# A nanobody against a PqqD family protein

The target is a PqqD family protein from a Clostridiaceae bacterium: MRVNQNFVLRKIRDAYIIVPLGEAIKKANGIMVLNETGAYIFEVLQEEKGFEELVSCIMREYEVPLEIAKSDASDFLEELKTFGILMEEE

The starting design is a nanobody (VHH): QVQLVEYGGGSVQAGGYLRLSCVASGSILRFLIMGWYRQAPGKERELVASIARSGVLFYADSVKGRFTISRDNAKNTVYLQMNSLKPEDTAVYYCAALLSAESGKEYWGQGTQVTVSS

In silico complex, binder last:
Amino acid sequence: MRVNQNFVLRKIRDAYIIVPLGEAIKKANGIMVLNETGAYIFEVLQEEKGFEELVSCIMREYEVPLEIAKSDASDFLEELKTFGILMEEE
Amino acid sequence: QVQLVEYGGGSVQAGGYLRLSCVASGSILRFLIMGWYRQAPGKERELVASIARSGVLFYADSVKGRFTISRDNAKNTVYLQMNSLKPEDTAVYYCAALLSAESGKEYWGQGTQVTVSS
């Protein structure tokens, strides 16, 4: 799993925004505003990661229980997929 | 089973504001994403703003900085605060919900008219 490199993260005040670049500009009709956890996951996914690896990163960074980390990862990955930001597999 | 009902549409002059509400017949947290679409005469329906179960937001470029989407989970309601309205915002606004990415199952309200005159 990896985010499409035509999308970058930008922080504005206390909000995180995904900004399209290159070819993504032509297809993008808007911006996504992420919370802090979503921004962290987006940055982790700049490199190819498996689901279990992503969950481990979340647990280590936020000190949350396994089931919380799994739920947050799963929801965010589905959301990225819906907006066409996730490059790989399902 | 699932019903979405929009409220708050109407007519307003440019520079004005409106607040739309979308009331669901059940818990809105069952949906992956809820949001607002709009369709102007002769145009295709477009996504205006959405709020995901995780709290992640989306805004179309045409409305960013002017519109704010929010929700009240206890009231099963999603809101769209529309400020600095322009004539180009004139459209029928629809509340919609996506159950999951895998299912693709969508639920739609009947729509509410927003008219912005100059």
């Amino acid at each position: 799993m990896r985010v499409n490199q035509n999308f970058v993260l930008r922080k504005i005040r206390d909000a995180y925004i995904i900004v399209p670049l290159g070819e993504a500009i032509k297809k993008a009709n808007g911006i996504m505003v992420l919370n802090e956890t979503g921004a962290y996951i987006f940055e982790v996914l700049q490199e190819e990661k498996g689901f279990e690896e992503l969950v481990s990163c979340i647990m280590r960074e936020y000190e949350v229980p396994l089931e919380i980390a799994k739920s947050d990862a799963s929801d965010f990955l589905e959301e990225l997929k819906t907006f066409g930001i996730l490059m790989e597999e399902e | 089973q699932v019903q979405l009902v929009e409220y708050g549409g109407g007519s307003v002059q440019a520079g004005g504001y409106l607040r739309l509400s979308c009331v669901a017949s059940g818990s809105i947290l069952r949906f992956l994403i809820m949001g607002w679409y709009r369709q102007a005469p002769g145009k295709e329906r477009e996504l205006v703003a959405s709020i995901a179960r995780s709290g992640v937001l989306f805004y179309a470029d045409s409305v960013k900085g002017r519109f704010t989407i929010s929700r009240d989970n206890a009231k099963n309601t999603v809101y769209l605060q529309m400020n600095s309205l322009k004539p180009e915002d004139t459209a029928v606004y629809y509340c919609a919900a996506l159950l999951s990415a895998e299912s693709g199952k969508e639920y739609w309200g009947q729509g509410t008219q927003v008219t912005v005159s100059s």

The site has two parts. Target residues Gly30 to Leu34 form a strand, flanked by loop residues Asn29 and Asn35, while Asp75, Phe76, Glu78, Glu79, Thr82 and Phe83 form a largely acidic helical face. The binder's CDR2 runs along the strand and, with CDR1, reaches the helix. Numbering is sequential along each chain, with no antibody scheme applied.

All structures and outcomes here are computed, and none rests on a binding measurement. Each trial mutates the best design so far and is compared with it.

## CDR1 and CDR2 along the helix and strand

Trial 1 changes binder Ile33 to Gly and Leu57 to Gly, and comes out behind in the prediction. Ile33 rests on target Thr82, and Leu57 pairs its backbone with target Val33. The variant cannot be placed reliably. Glycine removes packing surface and loosens the backbone, so either mutation could be responsible.

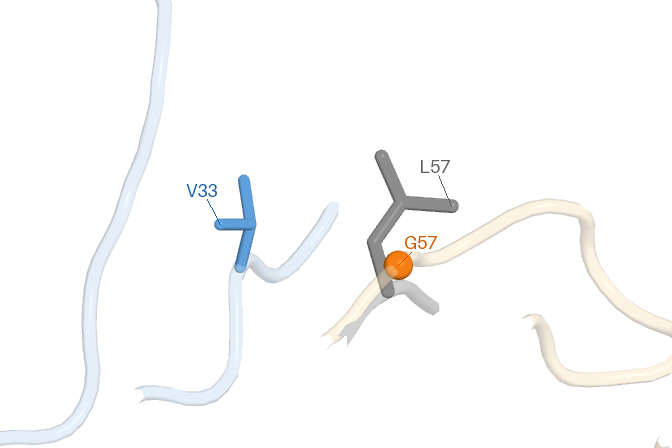
Binder Leu57 to Gly near target Val33, overlaid on the earlier pose, with the old side chain gray, the new residue orange and the target blue. These views use one predicted model apiece and draw its polar contacts as dashes; only those that persist from model to model count as bonds in the text.

In trial 2, binder Arg53 to Tyr is predicted to be deleterious. Arginine forms a salt bridge with target Asp75, which an uncharged ring cannot reproduce. That loss is a likely cause, although the variant's position is uncertain.

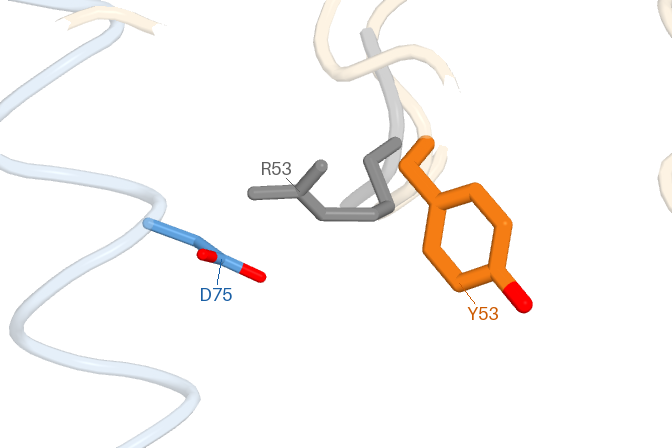
Binder Arg53 to Tyr near target Asp75, overlaid on the earlier pose.

Trial 3 combines binder Leu32 to Ile with Arg53 to Asp, and predicted affinity falls. Leu32 lies against target Glu78 and Glu79. No dependable pose emerges, but aspartate would put a negative charge near target Asp75, plausibly turning attraction into repulsion. The isoleucine's share is unknown.

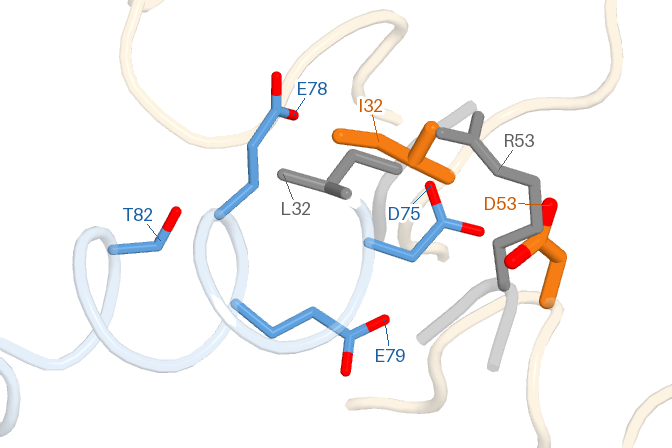
Binder Leu32 to Ile and Arg53 to Asp near target Asp75, Glu78, Glu79 and Thr82, overlaid on the earlier pose.

Binder Phe58 to Met, in trial 4, is predicted to destabilize the complex. The ring touches target Asn29, Gly30, Ile31 and Phe83, spanning strand and helix. Methionine's contacts are unresolved; it is also hydrophobic, but a flexible chain probably fills this space less well than a flat ring.

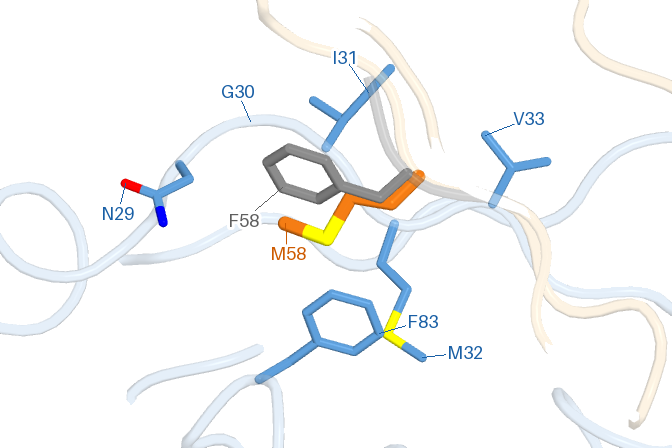
Binder Phe58 to Met, with target Asn29 through Val33 and Phe83.

Trial 5, binder Leu32 to Phe, comes out behind in the prediction. The model no longer settles on a binding mode. A bulky ring may fit poorly where leucine meets target Glu78 and Glu79.

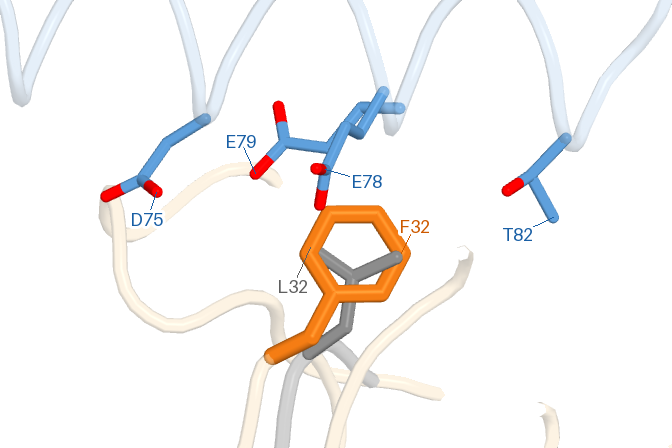
Binder Leu32 to Phe, with target Asp75, Glu78, Glu79 and Thr82.

With binder Ile33 to Tyr in trial 6, predicted affinity falls. Isoleucine's compact contact with target Thr82 may leave little room for a rigid ring, though the pose is too uncertain to confirm this.

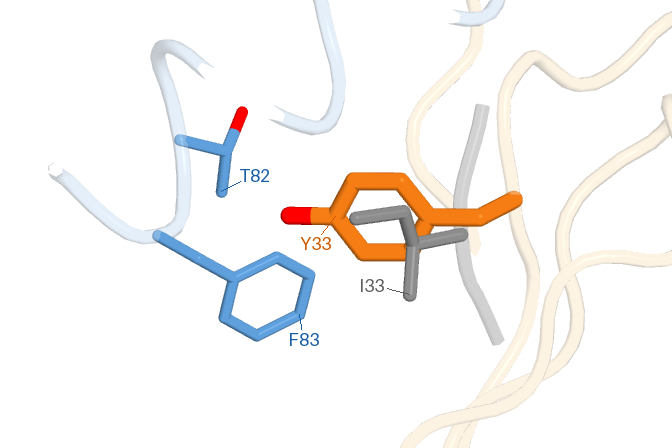
Binder Ile33 to Tyr, with target Thr82 and Phe83.

## CDR1 and CDR3 at the helix, and CDR2 beside it

Trial 7 pairs binder Ile33 to Thr with Ala101 to Pro in CDR3, and is predicted to be roughly neutral. Thr33 exchanges packing on target Thr82 for a hydrogen bond to Glu79. Pro101 rests on target Glu78, which alanine only grazes. Meanwhile, binder Leu32 loses contact with both glutamates, and binder Ser54 loses its backbone hydrogen bond to Glu79. Gains and losses appear to cancel, and the starting design is retained.

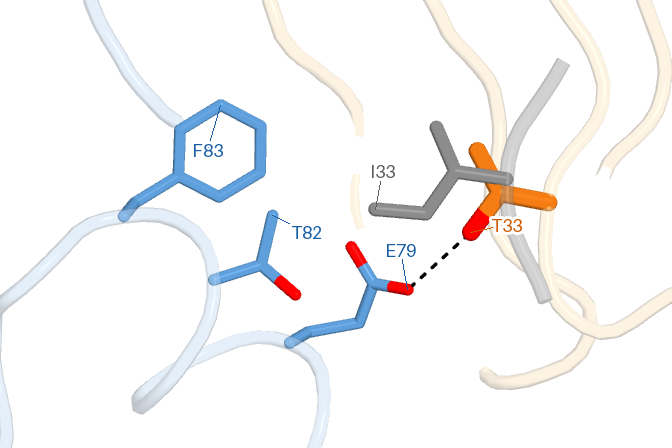
Binder Ile33 to Thr, with target Glu79, Thr82 and Phe83.

In trial 8, binder Ile33 to Arg together with Phe58 to Leu is predicted to be deleterious. The mutations alter the contact with target Thr82 and remove the ring beside target Phe83. The variant has no trustworthy placement, and this trial cannot separate their effects.

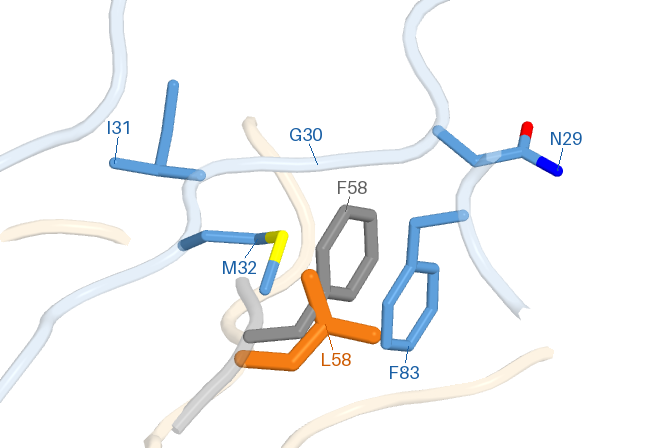
Binder Phe58 to Leu, with target Asn29 through Met32 and Phe83.

Trial 9, binder Ala101 to Ser, is predicted to be beneficial. Alanine only brushes target Glu78 and Thr82, whereas serine lies against Glu78 and hydrogen bonds to it through the binder backbone. A small polar residue probably helps CDR3 settle beside this carboxylate. This variant becomes the best design so far.

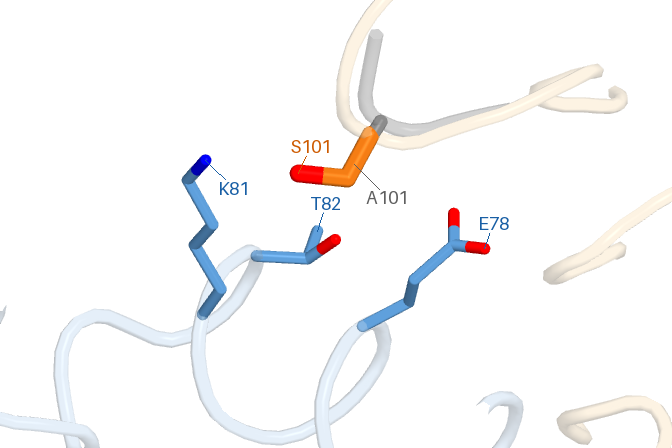
Binder Ala101 to Ser, with target Glu78, Lys81 and Thr82.

Trial 10 introduces binder Ile33 to Arg and Glu102 to Arg, and predicted affinity rises sharply. Ile33 offers only packing, at this stage on target Thr82 and Phe83. Arg33 forms a salt bridge with target Glu79 and both touches and hydrogen bonds to Thr82. Binder Ser54 and Leu32 lose their contacts with Glu79, while binder Ser54, Val56 and Tyr59 gain packing on target Asp75, Glu79 and Ile31, respectively.

Neither residue at binder position 102 contacts the target consistently, although the charge reversal could favor approach to an acidic surface. The contacts point to Arg33, and suggest that Leu58 was the liability in trial 8, but neither arginine is tested alone. Both are carried forward with Ser101.

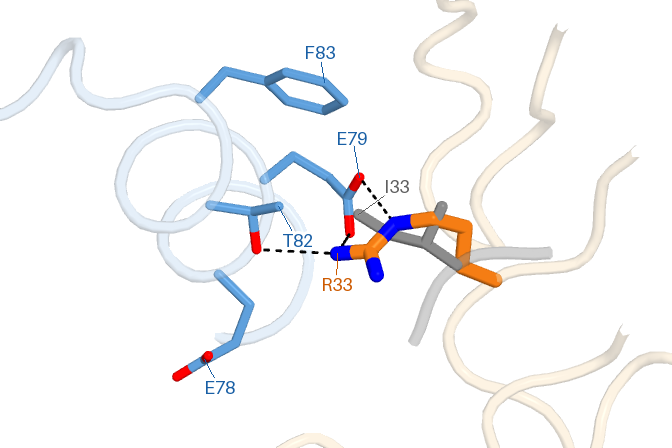
Binder Ile33 to Arg, with target Glu78, Glu79, Thr82 and Phe83.

## CDR2 and the neighboring CDR1 contact

Binder Phe58 to Ala, in trial 11, is predicted to destabilize the complex severely. No reliable pose remains. A methyl group presumably leaves empty most of the space that the ring fills between target Ile31 and Phe83.

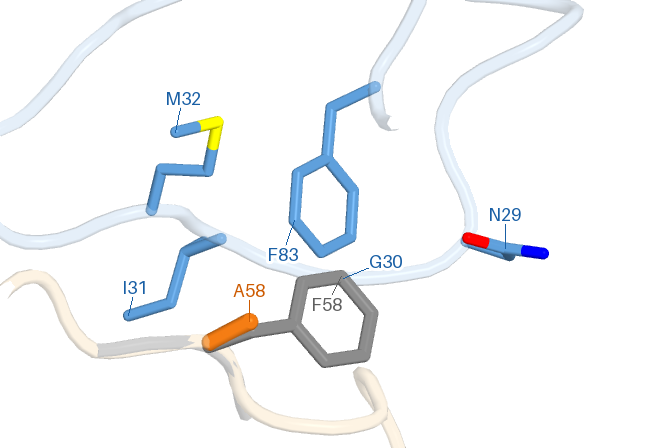
Binder Phe58 to Ala near target Asn29 through Met32 and Phe83, overlaid on the earlier pose.

Trial 12, binder Ser54 to Pro, comes out behind in the prediction. Proline keeps the backbone hydrogen bond to target Asn35 and the contact with Asp75, and also reaches Phe76. Elsewhere, binder Ser101 gains packing on target Glu78 as Leu32 loses it, and binder Asp61 loses a hydrogen bond to the target Gly30 backbone. Proline's rigidity may shift the binder enough to outweigh the added packing.

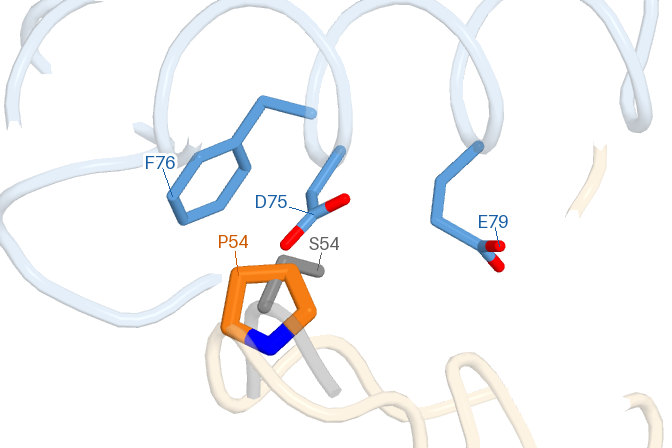
Binder Ser54 to Pro, with target Asp75, Phe76 and Glu79.

In trial 13, binder Ser54 to Gly and Phe58 to Leu make predicted affinity fall steeply. Glycine removes the side chain near target Asp75, and leucine offers less surface to target Phe83 and the strand. The binding mode is unresolved, and either mutation could contribute.

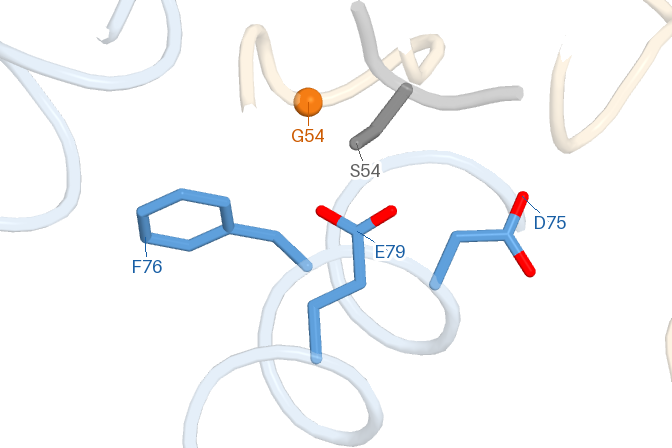
Binder Ser54 to Gly, with target Asp75, Phe76 and Glu79.

Trial 14, binder Phe58 to Val, is predicted to be strongly deleterious. The variant cannot be positioned with confidence, but valine is probably too short to span strand and helix. As with methionine, a nonpolar side chain alone seems insufficient.

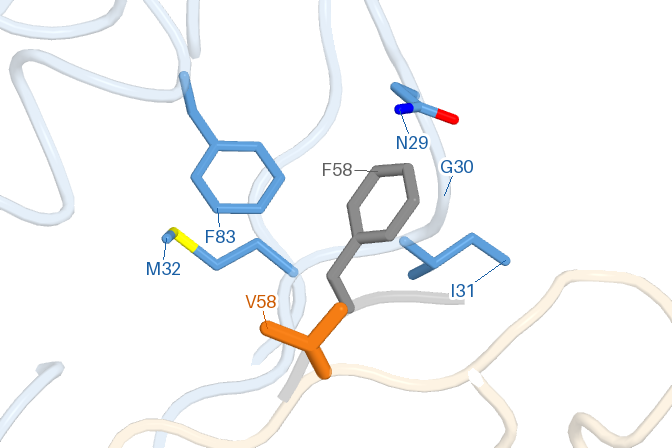
Binder Phe58 to Val, with target Asn29 through Met32 and Phe83.

Trial 15 combines binder Leu32 to Tyr with Gly55 to Ser, and comes out far behind in the prediction. Leucine now rests on target Asp75 and Glu78. Tyrosine keeps the Glu78 contact and hydrogen bonds to its backbone, as well as to Glu79 and Thr82. However, binder Arg33 loses its hold on Thr82, and binder Asp61 its bond to target Gly30. Ser55, like glycine, only skims target Val33 and Asn35. Tyrosine may crowd Arg33, though serine could also strain the CDR2 turn.

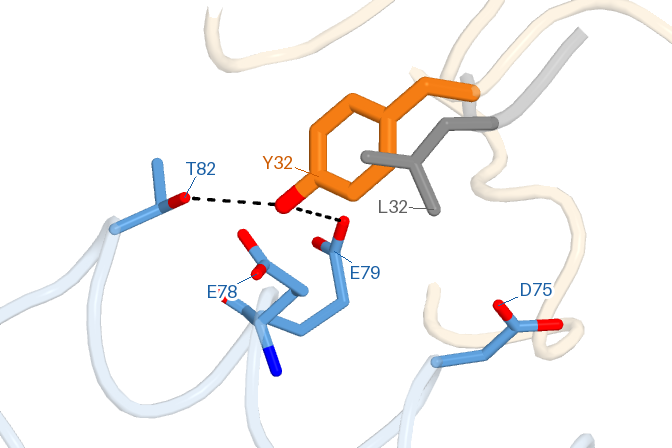
Binder Leu32 to Tyr, with target Asp75, Glu78, Glu79 and Thr82.

With binder Arg53 to Lys in trial 16, predicted affinity falls. Lysine keeps the positive charge but hardly reaches target Asp75, and the salt bridge disappears. Arginine's length and broad guanidinium group therefore seem to matter alongside its charge.

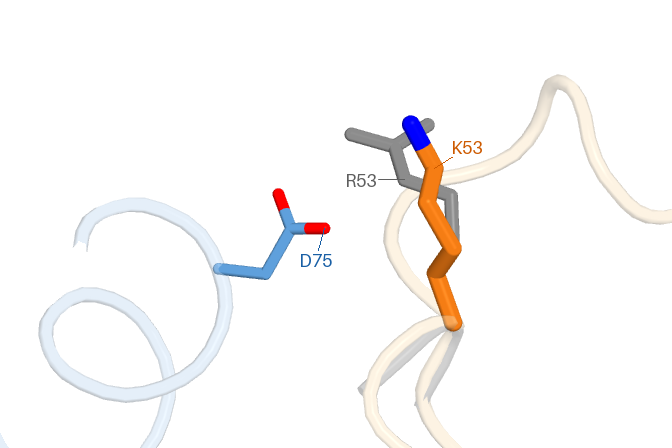
Binder Arg53 to Lys, with target Asp75.

## The resulting complex

The best design overall comes from trial 10 and carries Ile33 to Arg, Ala101 to Ser and Glu102 to Arg: QVQLVEYGGGSVQAGGYLRLSCVASGSILRFLRMGWYRQAPGKERELVASIARSGVLFYADSVKGRFTISRDNAKNTVYLQMNSLKPEDTAVYYCAALLSSRSGKEYWGQGTQVTVSS

It comes out far ahead of the starting design in the prediction, and its interface is modelled with moderate confidence.

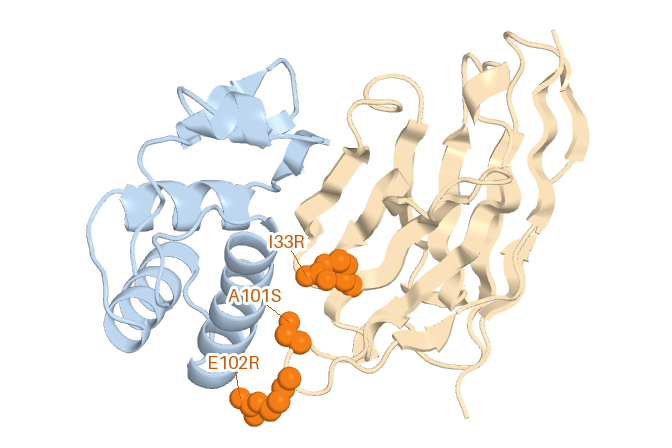
The whole final complex, with the target pale blue, the binder pale orange and side chains that differ from the start as orange spheres.

## What the target wants from a binder

At the acidic helix, the predictions favor arginine at binder position 53, facing target Asp75, and serine at 101, hydrogen bonded to target Glu78. They also favor arginines at 33 and 102 as a pair, with Arg33 engaging target Glu79 and Thr82. Leu32 and Ser54 are preferred over the alternatives tried.

Between helix and strand, the predictions favor phenylalanine at binder position 58, with Val56 covering target Leu34 and Phe76. Along the strand and its adjoining loop, binder Leu57, Tyr59 and Asp61 pair backbones with target Val33, Ile31 and Asn29, an arrangement retained in the best design but little tested.

The predictions disfavor nonaromatic replacements at binder position 58, rings at 32 or 33, proline at 54, and giving up Arg53, even for lysine. New contacts also appear to be of little value when they displace existing ones.